The target is a Campylobacter protein containing an ArsR-type helix-turn-helix domain, and the sequence used here may cover only that domain.

Target sequence: MTELAREIFAQILGEKKMEIILFLAQNADENGFITVKISDICERTDASKPTVTQTIKLLENRKIFERVKNGIYRFKNLKELEKK

The binding site centres on the target's strands and adjoining loops, with helices alongside. The binder is a nanobody, numbered sequentially along its chain rather than by an antibody scheme.

Starting nanobody: EVQLVESGGGLVQAGGSLRLFCAASGFTEPVKFMAWLRQAPGKRREWVAYILDDGRPGYADSVRDRFTISRDNAKNTVSLQMNSLKPEDTAIYFCAADTDADTTSDDDSGADFHWGQGTQVTVSS

Backbone model:
């Protein structure tokens, strides 16, 4: 199930954007917060800045993700989703 | 030059309350972002609460109905009222501050936060 869902999202988003999203999810703290520079995301995922910023903007259009300020992002309700 | 000094930590029994304080000094621009983070032994540092200069707060889900963040912009202070404390709230609590609250930068948006040395909160069961 998880692997099928991952593959479906990779087909919709493209492999690089999927990698960026997975990196962000893996770097979230217990409360869903992510402290990271855009340049660090680019380096760690081997992605261009436009690809990273497009992916962040895509996520910001969703209710489960927000930019608190530059350098701090949050997946909302991430821990609650995992526990349920 | 820039200094953040936390206070108010201590030992408390589960169910108790503490109020943390943080004073920021040495900033040459208005402080627009203040926050509390915490680090339990053997764990990564995690965000607990933040407050913008307009007073809008945000909270980790695990503390939302128990903790209240507030700030005094004139004094550059932030406090965290912690109620209904649990043993899992045991950690070193760090105050953080930044003059940047931009959410729209097209450049690298990684801000270098200033934070203090922390104050220990220990909640006994």
């Amino acid at each position: 199930m998880t692997e099928l869902a991952r593959e479906i999202f990779a087909q919709i988003l493209g492999e690089k954007k999927m990698e960026i999203i997975l990196f962000l999810a893996q770097n979230a703290d217990e409360n869903g917060f992510i402290t990271v520079k855009i340049s660090d995301i680019c380096e760690r995922t081997d992605a261009s800045k436009p690809t990273v910023t497009q992916t962040i903007k895509l996520l910001e259009n969703r209710k489960i993700f927000e930019r608190v300020k530059n350098g701090i992002y949050r997946f909302k309700n991430l821990k609650e989703l995992e526990k349920k | 030059e820039v200094q953040l000094v936390e206070s108010g930590g201590g030992l408390v029994q589960a169910g108790g309350s503490l109020r943390l304080f943080c004073a920021a000094s040495g900033f040459t621009e208005p402080v627009k972002f203040m926050a509390w983070l915490r680090q339990a032994p053997g764990k990564r540092r995690e965000w607990v609460a933040y407050i913008l200069d307009d007073g809008r707060p945000g909270y980790a889900d695990s503390v939302r109905d128990r903790f209240t963040i507030s700030r005094d912009n004139a004094k550059n202070t932030v406090s965290l009222q912690m109620n209904s404390l649990k043993p899992e709230d045991t950690a070193i609590y760090f105050c953080a501050a930044d003059t940047d609250a931009d959410t729209t930068s097209d450049d690298d948006s990684g801000a270098d936060f200033h934070w203090g040395q922390g104050t220990q909160v220990t909640v006994s069961s």

At the outset, binder F33, W47, Y50 and F113 rest on a patch formed by target F33, T35, V68, K69 and I72. Binder aspartates pair with target K37, K69 and R74. Each variant is built on the running best and compared with it. Every structure and binding effect here comes from computation, not experiment.

## Variant 1: D98->L and S109->D

By the model's reckoning, D98->L with S109->D makes a far weaker binder than the starting design. In CDR3, D98 originally forms a salt bridge with target K69, while S109 only grazes target N70 and G71. The variant cannot be placed reliably on the target. Leucine cannot pair with lysine's charge, which is a plausible cause, but the new aspartate may also contribute.

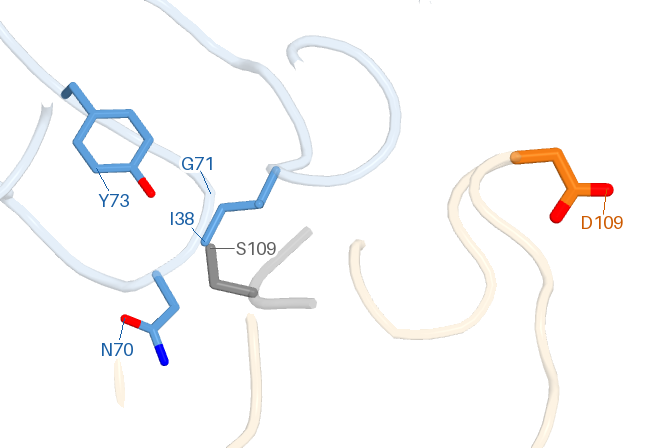
S109->D is shown near target I38, N70, G71 and Y73, with the old side chain gray, the new one orange and target residues blue. Dashes in these pictures mark polar contacts in a single prediction; the text goes by what most predictions agree on, which may be fewer bonds.

## Variant 2: L52->F

The L52->F variant is predicted to bind more tightly than the running best. L52, in CDR2, has no consistent partner, whereas phenylalanine lies against target V68 and K69. The larger ring probably reaches nonpolar surface that leucine misses, since even lysine offers a hydrocarbon stem beneath its charge. F52 is carried forward.

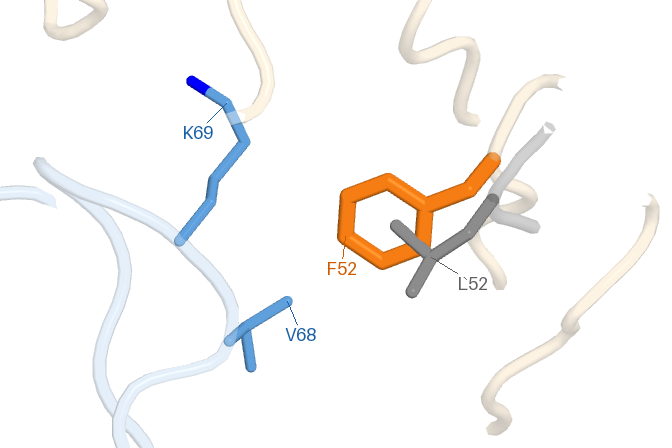
L52->F is shown with target V68 and K69.

## Variant 3: F33->Q and F113->Y

With binder F33->Q and F113->Y, predicted binding deteriorates sharply. Binder F33, in CDR1, and F113, in CDR3, both contact target K69 and I72, and no dependable binding arrangement emerges once they are replaced. Both substitutions bring polar groups to a largely nonpolar contact, though their separate costs are unknown.

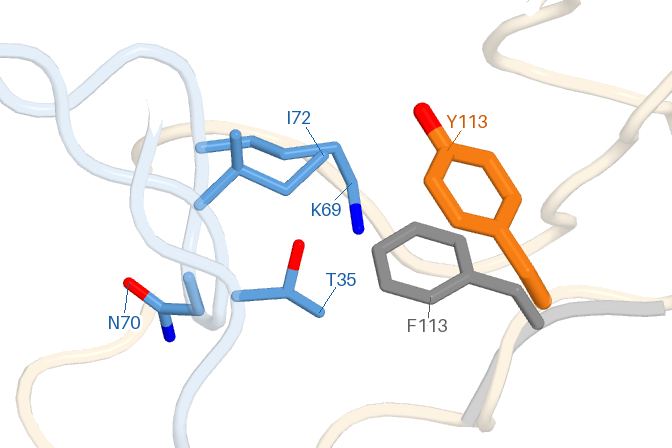
F113->Y is shown with target T35, K69, N70 and I72.

## Variant 4: F33->H

With F33->H alone, the binder is expected to bind much less tightly. Phenylalanine covers target K69 and I72, but the histidine variant has no trustworthy modelled position. Histidine is also a flat ring, so the inference is that this spot needs phenylalanine's size or hydrophobicity as well as its shape.

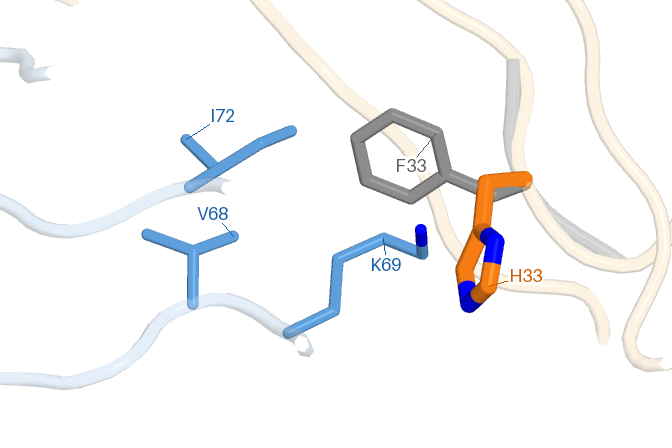
Binder F33->H is shown with target V68, K69 and I72.

## Variant 5: D100->Y and D102->G

With D100->Y and D102->G in CDR3, the binder roughly matches the running best in predicted binding. Position 100 trades a backbone hydrogen bond to target K69 for packing against N70. Glycine 102 loses its packing on N70 but keeps the backbone-to-backbone bond, which needs no side chain. Binder D106 also loses a salt bridge to target R67, while D108 gains contact with target I38. Gains and losses may cancel, and neither substitution is kept.

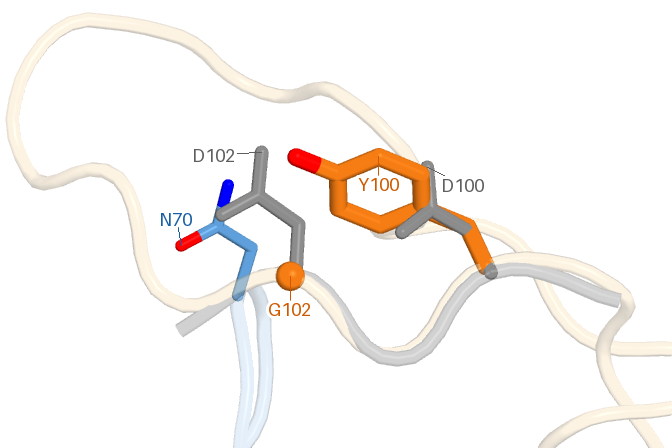
D100->Y and D102->G are shown with target N70.

## Variant 6: D102->Q and A111->S

The model rates the CDR3 pair D102->Q and A111->S as stronger than the running best. Q102, like glycine before it, retains only the backbone bond to target N70. Where A111 simply leans on target K37, serine bonds to K37 through its backbone and also hydrogen-bonds to K69 and the backbone of N70. A small hydroxyl seems well suited to this polar niche, although the pair does not isolate its effect. Both substitutions are carried forward.

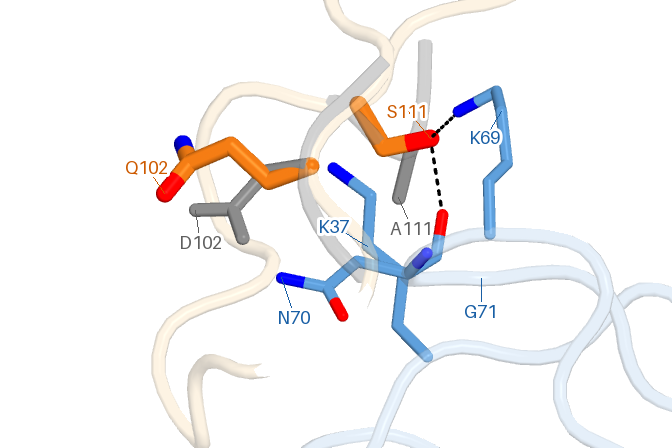
A111->S and D102->Q are shown with target K37, K69, N70 and G71.

## Variant 7: D100->Y and T103->Y

The variant with D100->Y and T103->Y is computed to bind less tightly than the running best. In CDR3, Y103 keeps threonine's contact with target K69, adds R67 and hydrogen-bonds to E60. However, Y100 loses the backbone bond to K69, and binder S105 and S111 lose theirs to target N70 and K37, respectively. Two bulky rings may shift the loop enough to outweigh the new contacts.

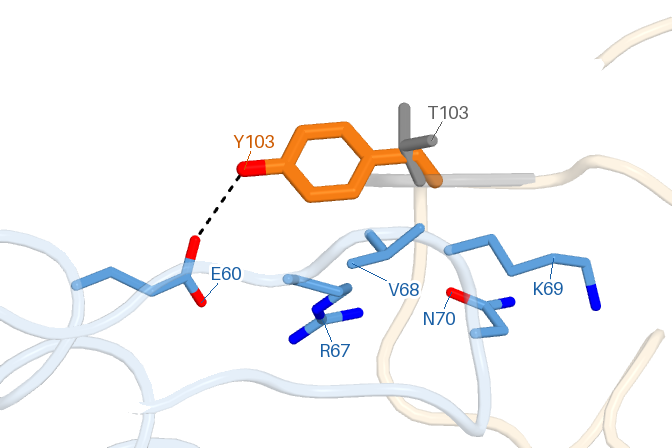
T103->Y is shown with target E60, R67 and K69.

## Variant 8: Y50->G and T103->S

For Y50->G with T103->S, modelled binding falls steeply. Y50, in CDR2, normally sits against target F33 and V68, and T103 against target K69. The variant's placement is too uncertain to assign contacts. Removing a whole aromatic side chain seems more damaging than trimming a methyl group, but the two changes are not tested separately.

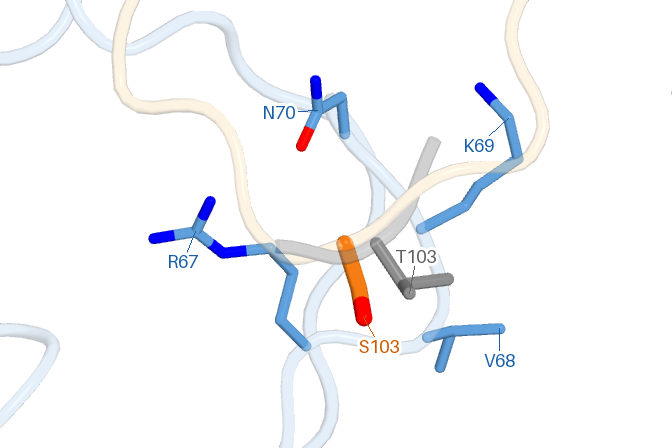
T103->S is shown with target R67, V68, K69 and N70.

## Variant 9: T104->D

With T104->D, the binder is expected to bind about as tightly as before. This CDR3 threonine only brushes target R67 and N70, and aspartate brushes N70 alone. No salt bridge forms, so a nearby opposite charge is no guarantee of a gain. The running best keeps T104.

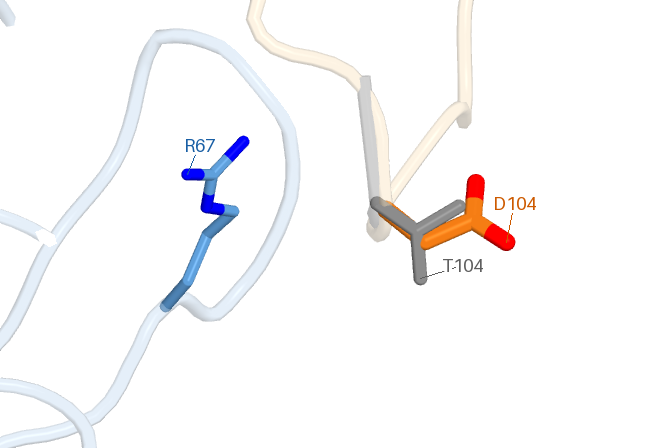
T104->D is shown with target R67.

## Variant 10: G58->D and F113->L

With G58->D and F113->L in place, the binder is predicted to outperform the running best. G58, in CDR2, has no lasting contact, whereas aspartate forms a salt bridge with target R74, despite lying near the negative E66. L113 gives up phenylalanine's packing against target K69 and I72 and only skims T35 and I72. The new charge pair is the likelier benefit, though neither change is isolated. Both are carried forward.

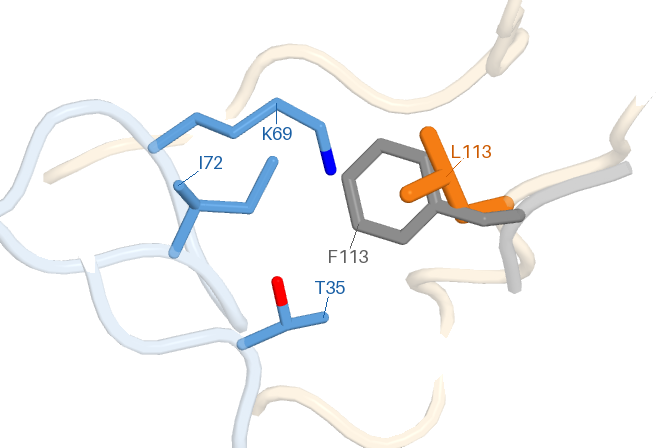
F113->L is shown with target T35, K69 and I72.

## Variant 11: Y50->N and D106->N

By the model's estimate, Y50->N with D106->N gives a much weaker binder than the running best. The short, polar N50 scarcely reaches target F33 and V68, which tyrosine covers. In CDR3, N106 keeps the backbone bond to target K49 but loses contact with T53 and, being neutral, the salt bridge to R67. Binder W47 also loses its hydrogen bond to target T35. Lost packing and lost charge pairing could both matter.

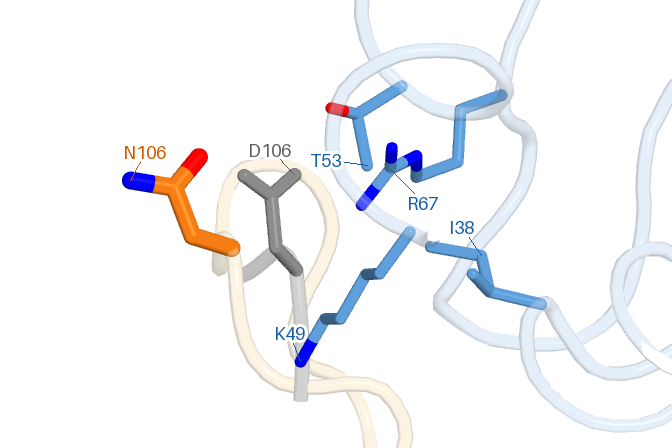
D106->N is shown with target I38, K49, T53 and R67.

## Variant 12: D100->W and D106->T

The D100->W and D106->T variant is predicted to hold the target less tightly than the running best. W100 preserves the backbone bond to target K69 and adds packing against N70. T106 still meets target T53 but loses the K49 bond and the R67 salt bridge. Binder F52 also slips off target V68. The added ring apparently cannot make up for these losses.

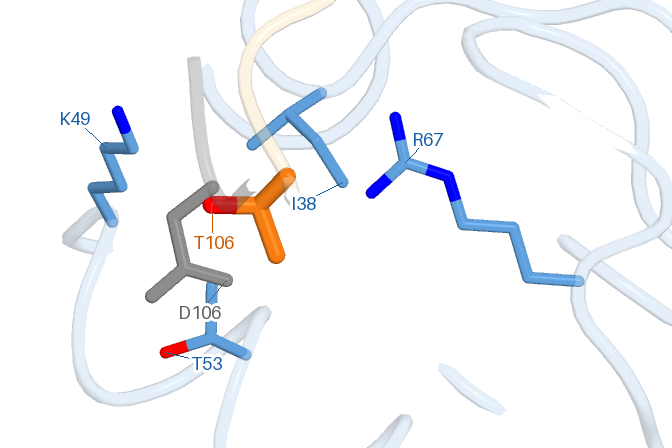
D106->T is shown with target I38, K49, T53 and R67.

## Variant 13: A101->V and S105->L

For the CDR3 pair A101->V and S105->L, computed binding deteriorates. Position 101 hardly meets target K69 with either side chain. L105 replaces serine's backbone bond to target R67 with packing against I56, K57 and R67, while binder S111 loses its bonds to target K37 and K69. Making room for larger side chains may disturb contacts further along the loop.

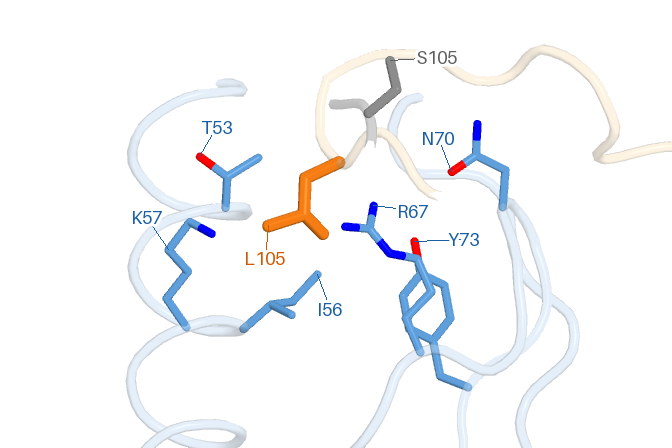
S105->L is shown with target I56, K57 and R67.

## Variant 14: V31->I

With V31->I, predicted binding stays about the same. Neither valine nor isoleucine at this CDR1 position makes a persistent contact, so the extra carbon presumably has no target surface to bury. The substitution is not kept.

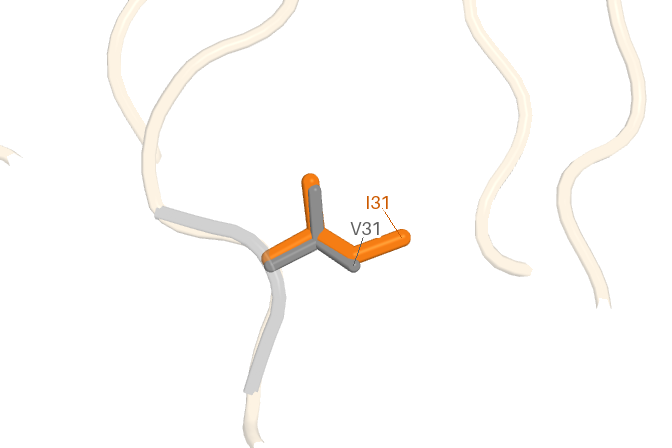
V31->I is shown with no target residue close enough to draw.

## Variant 15: S109->G and S111->D

With S109->G and S111->D in CDR3, the binder is expected to underperform the running best. Glycine loses only a glancing contact with target K37, but D111 loses all of serine's hydrogen bonds to K37, K69 and N70. Aspartate might look attractive beside two lysines, yet it engages neither steadily. Fit may matter more than charge here, although added flexibility from glycine could contribute.

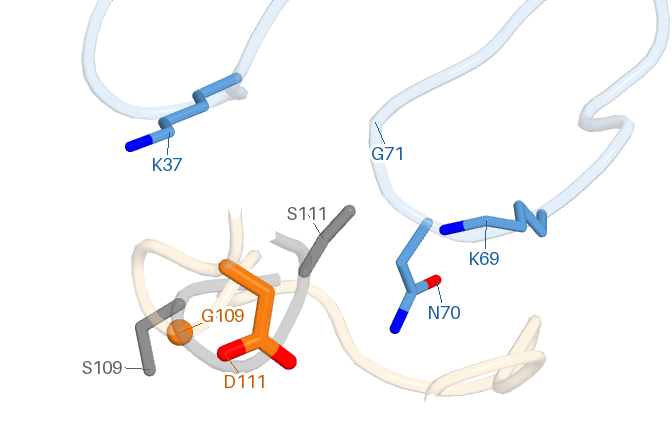
S111->D and S109->G are shown with target K37, K69, N70 and G71.

## Variant 16: Y50->L

The model judges Y50->L a weaker binder than the running best. Leucine contacts target F33 and V68 as tyrosine does, and binder E46 even gains a hydrogen bond to target N31. The contacts alone therefore do not explain the decline. One possibility is that a broad aromatic ring fits this patch better than a branched chain.

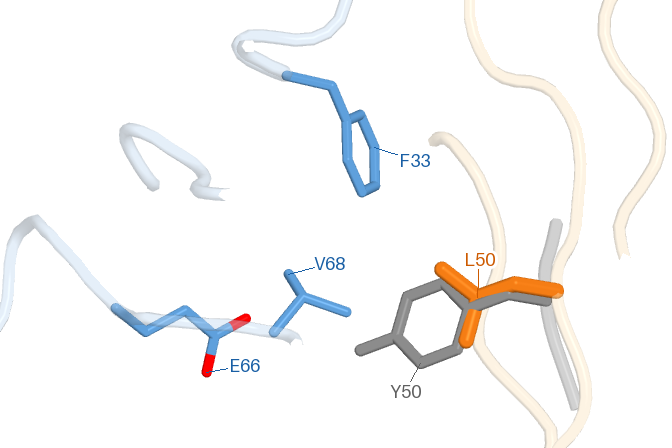
Y50->L is shown with target F33, E66 and V68.

## Variant 17: Y50->K and D98->W

The Y50->K and D98->W variant is predicted to bind far less tightly than the running best. No convincing complex emerges, so only the old contacts offer clues. Lysine puts a charge where tyrosine meets the nonpolar target F33 and V68, while tryptophan replaces the salt-bridge partner of target K69 with a bulky neutral ring. Either could be enough.

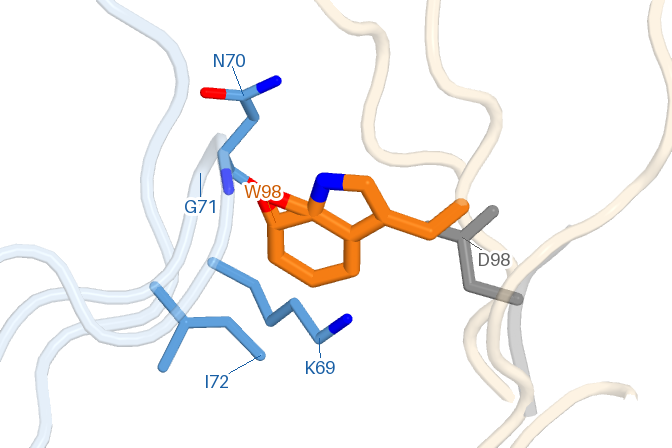
D98->W is shown with target K69, N70, G71 and I72.

## Variant 18: D107->Q and S111->Q

With D107->Q and S111->Q in CDR3, the binder is expected to bind less tightly. Position 107 stays at the fringe of the interface. Q111 lies against target K37, N70 and G71 but makes none of serine's hydrogen bonds, perhaps because its polar group sits too far from the backbone. New bonds from binder D108 to target S39 and a salt bridge from binder D112 to target K37 apparently do not compensate.

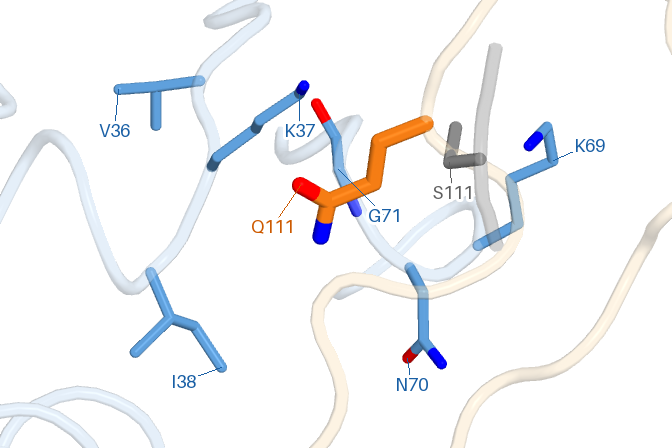
S111->Q is shown with target K37, K69, N70 and G71.

## The resulting design

The best design overall is variant 10, carrying L52->F, G58->D, D102->Q, A111->S and F113->L. Its predicted binding is far better than that of the starting nanobody, and its modelled interface is moderately confident.

Final sequence: EVQLVESGGGLVQAGGSLRLFCAASGFTEPVKFMAWLRQAPGKRREWVAYIFDDGRPDYADSVRDRFTISRDNAKNTVSLQMNSLKPEDTAIYFCAADTDAQTTSDDDSGSDLHWGQGTQVTVSS

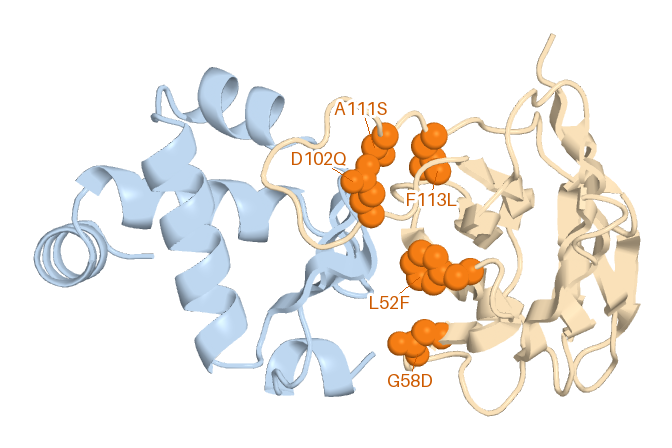
The whole complex is shown with the target pale blue, the binder pale orange and the side chains that differ from the start as orange spheres.

## What this target wants

The predictions favor aromatic side chains over the target's F33, V68, K69 and I72 patch: phenylalanine at binder positions 33 and 52, and tyrosine at 50. Single substitutions support each of these choices. Framework W47 shares the patch but is untested, and position 113 accepts leucine, at least alongside D58.

Around the patch, the favored design has aspartates at binder positions 58, 98 and 106, pairing with target R74, K69 and R67, respectively. It also has a small hydrogen-bonding serine at 111, next to target K37, K69 and N70. These preferences are less certain because they come from paired substitutions.

The predictions argue against shrinking binder positions 33 and 50 or making them more polar, removing those salt bridges, or replacing S111 with aspartate or glutamine. Bulkier CDR3 residues at 100, 103 and 105 bring no net gain in the combinations tried, where new packing comes with lost interactions elsewhere in the loop.